# Designing a minibinder for a bacterial acyl-CoA thioesterase

This site on a bacterial acyl-CoA thioesterase sets a strand beside a helix, mixing charged, polar and greasy groups. Covering greasy surface is generally favorable, but stripping water from polar groups has a cost, and a binder must balance the two.

Target sequence: MNSDENKRIIETSFHVRYAETDAMAVVHHANYLIYFEEGRSQYMRDIGSDYAHIEASGFQLPVTETGIRYVGSLRYGQLATVRTWLEENRSRRVTFAYEVMNNESDKVLVSGFTRHVWTDTKGRVTRMPEEWKKLFESNFPA

Starting 64-residue minibinder: DYVRIADTDEEVRIEATVEEGGKTAKMPPAEIPNELLRQMDDPKMYILQTMQRLADEGEAIINQ

The predicted pose of the binder on its target:
């Protein structure tokens, strides 16, 4: 696939914290959304931007849909890695995709996506601003 | 397990399907009106808690 050579995958690693786990030391389903957020925030920083810059430019990029598939679990104290990449880049919408794994394994434990729309500060859907169009196109070639 | 959360103009809809040991429980969707969420101190936390509740209930159904 020609997109694989130019697909930017950002890896974010951290130790699972006790507060993220249930009584069996297993990460709660809901906490994987926080892991996704950490991954995409790091993705944005690595391509030369961040969410603060988007907001300072008069735009927002809220999540409108999330899907998560759980096929395994992380536990307290494990070193987790979140792999994040841009799955879809459209004129008004972007999709990030995620894979979460124990760093000591290549087995994906949790996968998913977040879908976002560009809005102005009043929440009206807008087109992707030109500066981010160029930035994302450099990291998601056609 | 699979969870989907979608935000529309009128509501947040949370769908969960729990899969374990070849069994599947597709939970009735939780539909949270946006008007209700706007009245809450922490609407994001309420959404996450609802998601977790659906997953827990589905697991209980499968494991009885």
């Amino acid at each position: 696939m020609n997109s694989d050579e130019n697909k930017r995958i950002i890896e974010t690693s951290f130790h699972v914290r006790y507060a993220e786990t249930d009584a069996m030391a297993v990460v709660h389903h809901a906490n994987y959304l926080i892991y996704f957020e950490e991954g995409r925030s790091q993705y944005m920083r690595d391509i030369g931007s961040d969410y603060a810059h988007i907001e300072a430019s008069g735009f927002q990029l809220p999540v409108t849909e999330t899907g998560i598939r759980y096929v395994g679990s992380l536990r307290y104290g494990q070193l987790a890695t979140v792999r994040t990449w841009l799955e879809e880049n459209r004129s008004r919408r972007v999709t990030f995709a995620y894979e979460v794994m124990n760093n000591e394994s290549d087995k994906v434990l949790v996968s998913g996506f977040t879908r976002h729309v560009w809005t102005d500060t009043k929440g009206r859907v807008t087109r992707m601003p030109e500066e981010w169009k160029k930035l994302f196109e450099s990291n998601f070639p056609a | 397990d699979y969870v989907r959360i979608a935000d529309t103009d009128e509501e947040v809809r949370i769908e969960a399907t729990v899969e374990e040991g070849g069994k599947t429980a597709k939970m009735p969707p939780a539909e949270i009106p946006n008007e209700l969420l706007r009245q809450m101190d922490d609407p994001k936390m309420y959404i996450l808690q609802t998601m977790q509740r659906l997953a827990d209930e589905g697991e209980a159904i499968i494991n009885q």

All structures and changes in binding described here come from computation, not experiment. Each candidate is made from, and compared with, the parent: the best design so far.

## The binder's first strand and second helix

What happens when the binder takes p.Asp7Val in its first strand and p.Gln52Lys in its second helix?

Result: Predicted binding is about the same, and the start remains the parent. Neither design can be placed reliably on the target, so contacts offer no explanation.

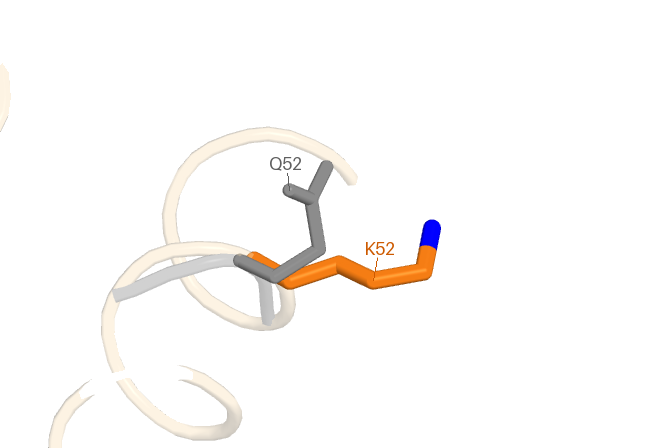
Close-up of p.Gln52Lys with the old binder laid onto the new pose, the old side chain gray and the new orange; target residues, blue in other close-ups, are too distant to be drawn. Each close-up shows one of several predicted models, with close polar atoms joined by dashes; a bond that most other predictions lack is treated as absent in the text.

How does p.Ala55Gly, in the second helix, fare?

Result: This candidate is a poorer predicted binder, so Ala55 stays. There is still no dependable pose, although glycine's flexibility may destabilize the helix.

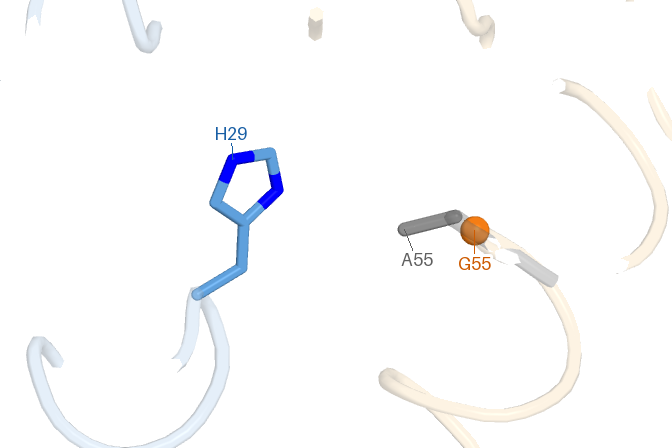
The p.Ala55Gly mutation, with target His29.

What does p.Asp7Tyr do in the first strand?

Result: It gives a far better predicted binder, which becomes the parent. Where the Asp7 design has no settled placement, Tyr7 rests against target Val63 and Thr64 and forms a backbone-to-backbone hydrogen bond with Thr64. The ring probably covers nonpolar surface that a small, charged aspartate cannot, helping to align the two strands.

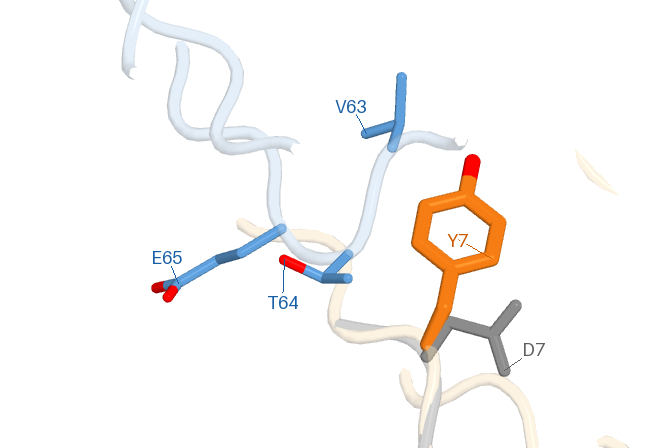
The p.Asp7Tyr mutation, with target Val63, Thr64 and Glu65.

What follows from p.Tyr7Arg at the same position?

Result: The candidate is a far poorer predicted binder, and Tyr7 is kept. The pose with tyrosine against target Val63 and Thr64 gives way to an uncertain one. Arginine is also large, so size alone seems insufficient.

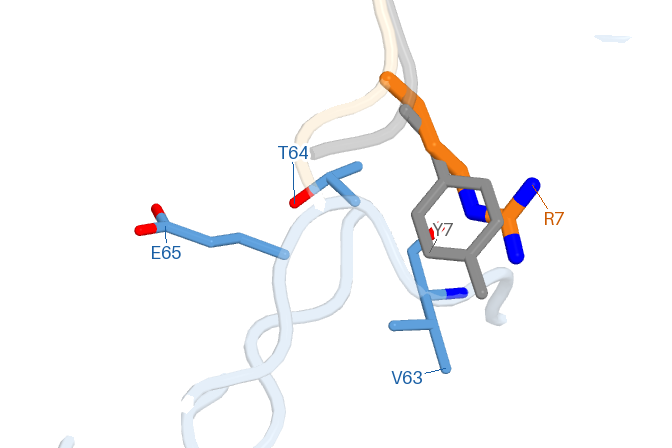
The p.Tyr7Arg variant laid onto the parent's pose, with target Val63, Thr64 and Glu65.

How does p.Asp1Ser, at the beginning of the strand, compare?

Result: A better predicted binder emerges and takes over as parent. Like aspartate, Ser1 lies against target Tyr70 and pairs with its backbone, but it lacks aspartate's hydrogen bond to target His29. These contacts do not explain the gain; perhaps a neutral side chain is cheaper to withdraw from water.

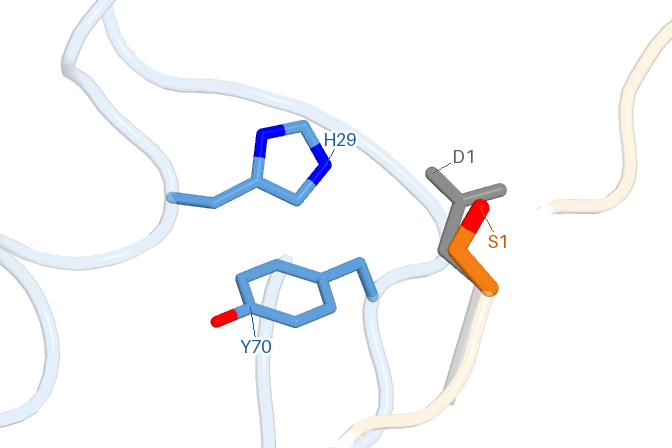
The p.Asp1Ser mutation, with target His29 and Tyr70.

## Around the target's histidines and Arg69

What is the effect of p.Gln52Met in the second helix?

Result: It makes a far poorer predicted binder and is dropped. Binder Gln52 nestles against target His28 and His29 and hydrogen-bonds to the backbone of His29 and Ala30. Methionine keeps only the His28 contact. Binder Leu48, Met51 and Ala55 also lose contact with target Ile34, Leu33 and His29, respectively, suggesting that the glutamine amide positions the whole helix.

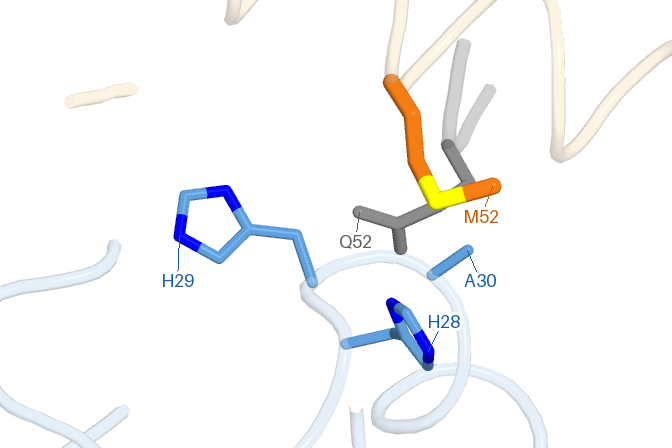
The p.Gln52Met mutation, with target His28, His29 and Ala30.

What if p.Glu19Gln, in the second strand, accompanies p.Gln52Leu?

Result: The pair yields a far poorer predicted binder, and neither mutation is kept. Binder position 19 loses its faint contact with target Arg69. Leu52 touches only target His28, having no amide to make glutamine's hydrogen bonds. Binder Lys44 also loses a salt bridge to target Glu37, and binder Leu48 leaves target Ile34.

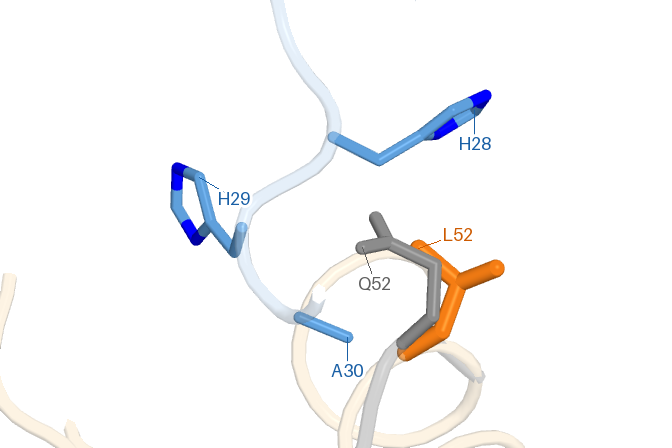
The p.Gln52Leu mutation, with target His28, His29 and Ala30.

How does p.Glu19Met fare alone?

Result: It is a comparable predicted binder, so the parent stands. Glu19 only grazes target Arg69, and methionine makes no lasting contact. This tolerance points to Leu52 as the likelier problem in the previous candidate.

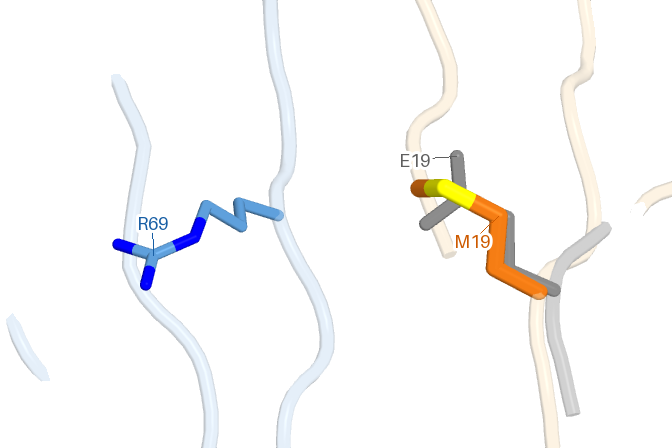
The p.Glu19Met mutation, with target Arg69.

## Around the target's Glu65

What does p.Arg4Pro do midway along the first strand?

Result: This is a far poorer predicted binder and is set aside. Binder Arg4 lies along target Glu65 and forms a salt bridge with it; with proline, no reliable pose remains. Proline removes both the charge and a backbone NH, and may distort the strand.

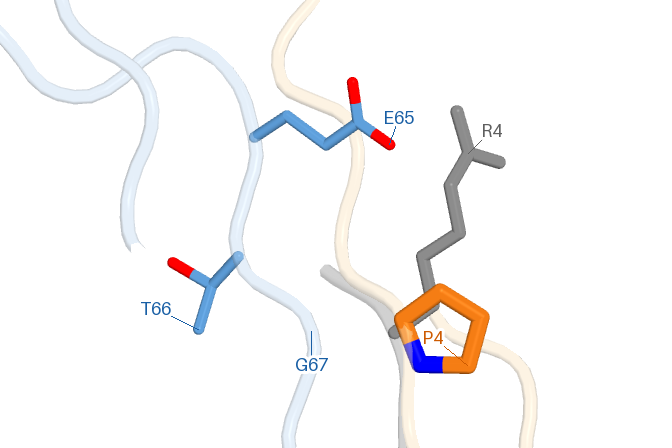
The p.Arg4Pro mutation, with target Glu65, Thr66 and Gly67.

And what of p.Arg4Asp?

Result: It too is a far poorer predicted binder, so Arg4 stays. The salt-bridged arrangement again gives way to an uncertain placement. Aspartate plausibly repels target Glu65, which arginine attracts.

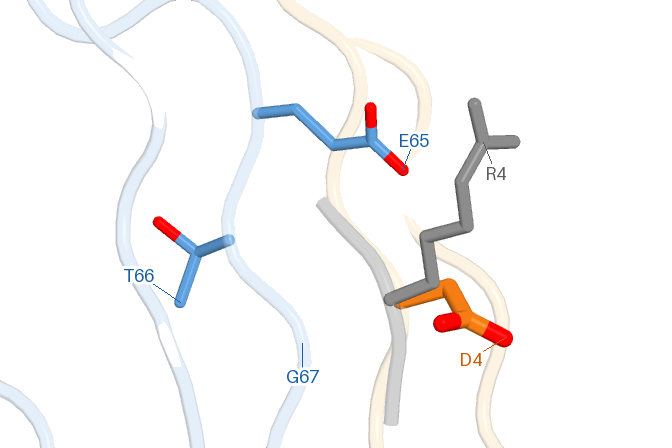
The p.Arg4Asp variant laid onto the parent's pose, with target Glu65, Thr66 and Gly67.

How do p.Ala6Phe in the strand and p.Ala55Met in the helix perform together?

Result: They make a better predicted binder, and both enter the parent. Ala6 only brushes target Thr64 and Glu65, whereas Phe6 presses against Glu65. Met55, like alanine, contacts target His29. Binder Arg4 gains contact with target Phe113, while binder Tyr2 loses target Gly67 and Ile68, and binder Val3 loses target Tyr70. The larger side chains may bury more surface, but neither mutation can be credited alone.

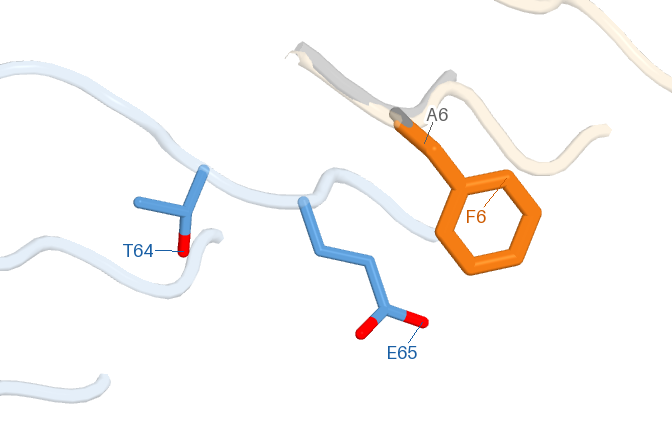
The p.Ala6Phe mutation, with target Thr64 and Glu65.

## Along the paired strands

What comes of p.Tyr2Asp?

Result: Predicted binding is essentially unchanged, and Tyr2 remains. Both residues lean on target Arg69, and aspartate adds a salt bridge to it. The cost of taking the charges out of water may cancel their attraction.

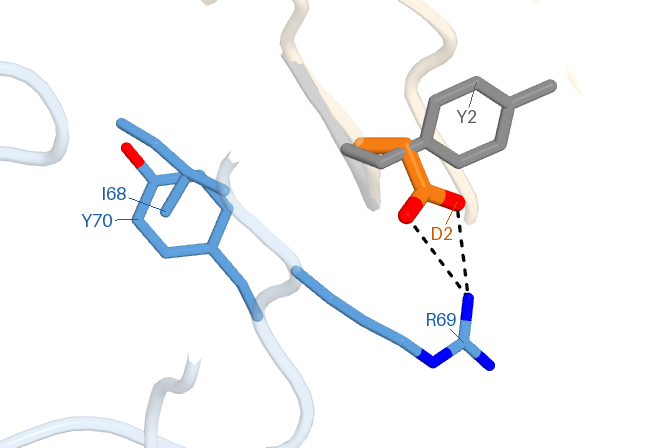
The p.Tyr2Asp mutation, with target Ile68, Arg69 and Tyr70.

What happens with p.Ser1Asp and p.Tyr7Ser, at opposite ends of the strand?

Result: The candidate is a far poorer predicted binder and is discarded. Asp1 keeps the contacts with target Tyr70 and regains the hydrogen bond to target His29. Ser7 retains the backbone bond to target Thr64 but no longer covers Val63 and Thr64. Binder Tyr2 recovers target Gly67 and Ile68, while binder Arg4 loses target Phe113. Given the earlier single mutations, both changes probably contribute.

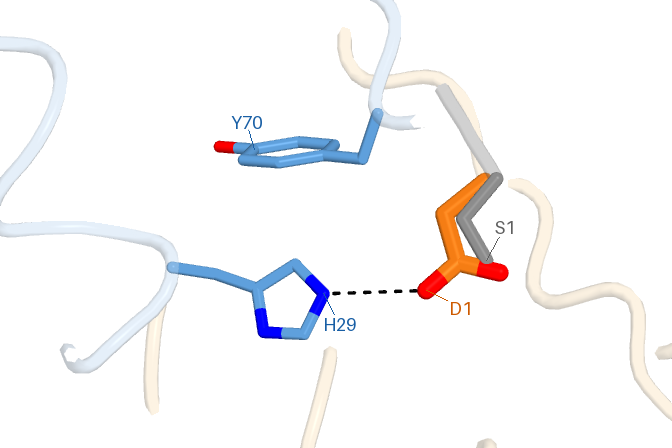
The p.Ser1Asp mutation, with target His29 and Tyr70.

How does p.Phe6Met compare with the parent?

Result: The two are similar predicted binders, so Phe6 stays. Methionine only skims target Thr64 and Glu65, giving up phenylalanine's firmer contact with Glu65, and binder Arg4 loses target Phe113. Both contacts therefore look dispensable, hinting that Met55 may account for the earlier joint gain.

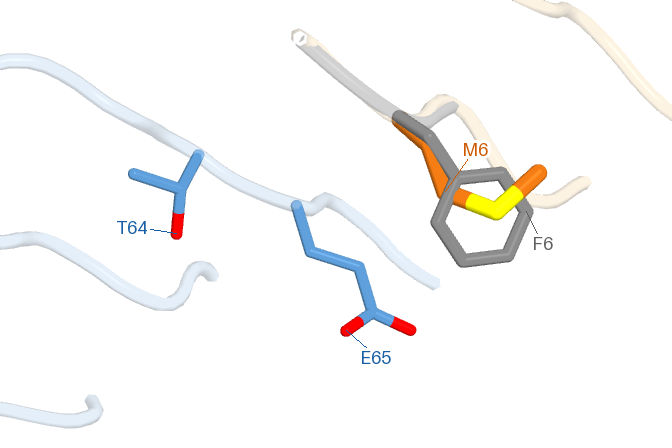
The p.Phe6Met mutation, with target Thr64 and Glu65.

What do p.Ser1Trp and p.Arg4Asn do in combination?

Result: They produce a far poorer predicted binder, leaving the parent in place. Trp1 preserves serine's contacts with target Tyr70. Asn4 hydrogen-bonds to target Glu65 and the Thr66 backbone, but lacks arginine's salt bridge and Phe113 contact. Binder Met51 and Met55 newly reach target Tyr70. The lost positive charge fits the other results at position 4, although tryptophan may share the blame.

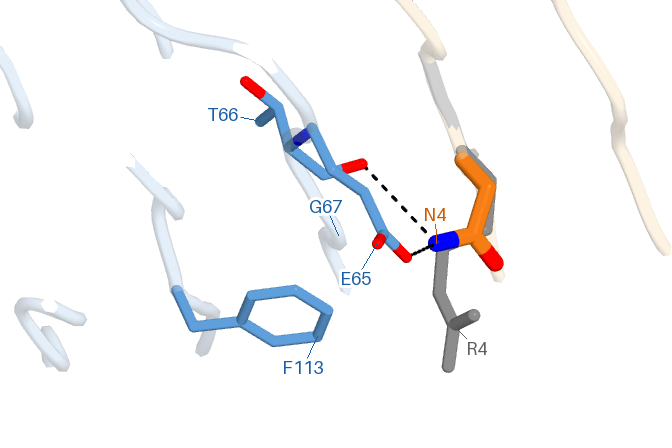
The p.Arg4Asn mutation, with target Glu65, Thr66, Gly67 and Phe113.

What is the outcome of p.Ile5Trp in the strand with p.Leu48Phe in the helix?

Result: This candidate is a far poorer predicted binder, and neither mutation is carried forward. Trp5 keeps isoleucine's backbone bond to target Thr66 and adds packing against Val63 and Thr66. Phe48 touches target Ala30, Leu33 and Ile34, as leucine does. Binder Tyr2 gains target Ile68, and binder Val3 and Met55 gain target Tyr70. However, binder Tyr7 loses target Val63, and binder Arg4 loses target Phe113. Extra bulk at either position may shift the fit.

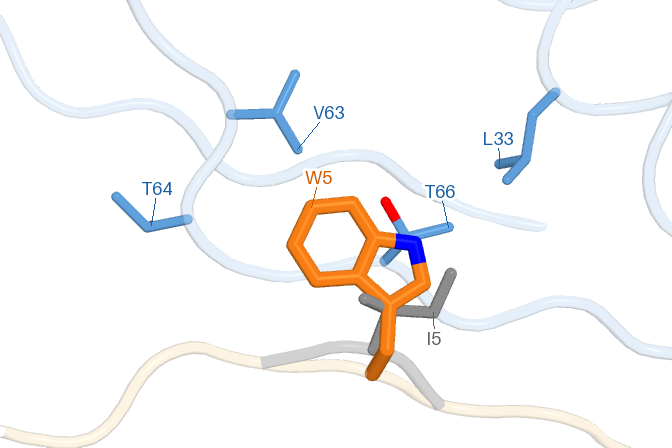
The p.Ile5Trp mutation, with target Leu33, Val63, Thr64 and Thr66.

## The whole interface

The best design carries p.Asp1Ser, p.Ala6Phe, p.Asp7Tyr and p.Ala55Met. It is a far better predicted binder than the start, with a confidently modelled interface.

Final sequence: SYVRIFYTDEEVRIEATVEEGGKTAKMPPAEIPNELLRQMDDPKMYILQTMQRLMDEGEAIINQ

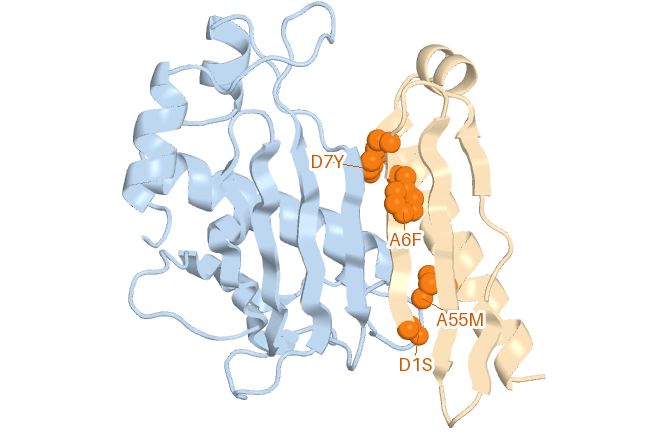
The final complex, with the target pale blue, the binder pale orange and side chains that differ from the start as orange spheres.

The predictions favor a binder strand whose positions 1, 3, 5 and 7 pair through the backbone with target Tyr70, Ile68, Thr66 and Thr64. Along it, they prefer aromatic tyrosine at 7 over target Val63 and Thr64, positive arginine at 4 opposite target Glu65, and serine rather than aspartate at 1. Binder positions 2, 6 and 19 tolerate the single mutations tried, although Glu19 forms a salt bridge with target Arg69 in the final model.

On the binder's helix, they favor Gln52, hydrogen-bonded to the backbone of target His29 and Ala30, with nonpolar Leu48, Met51 and Met55 covering the target's helix. They argue against aspartate or arginine at 7, proline or aspartate at 4, nonpolar replacements at 52, glycine at 55, and bulky aromatics at 5 and 48 together.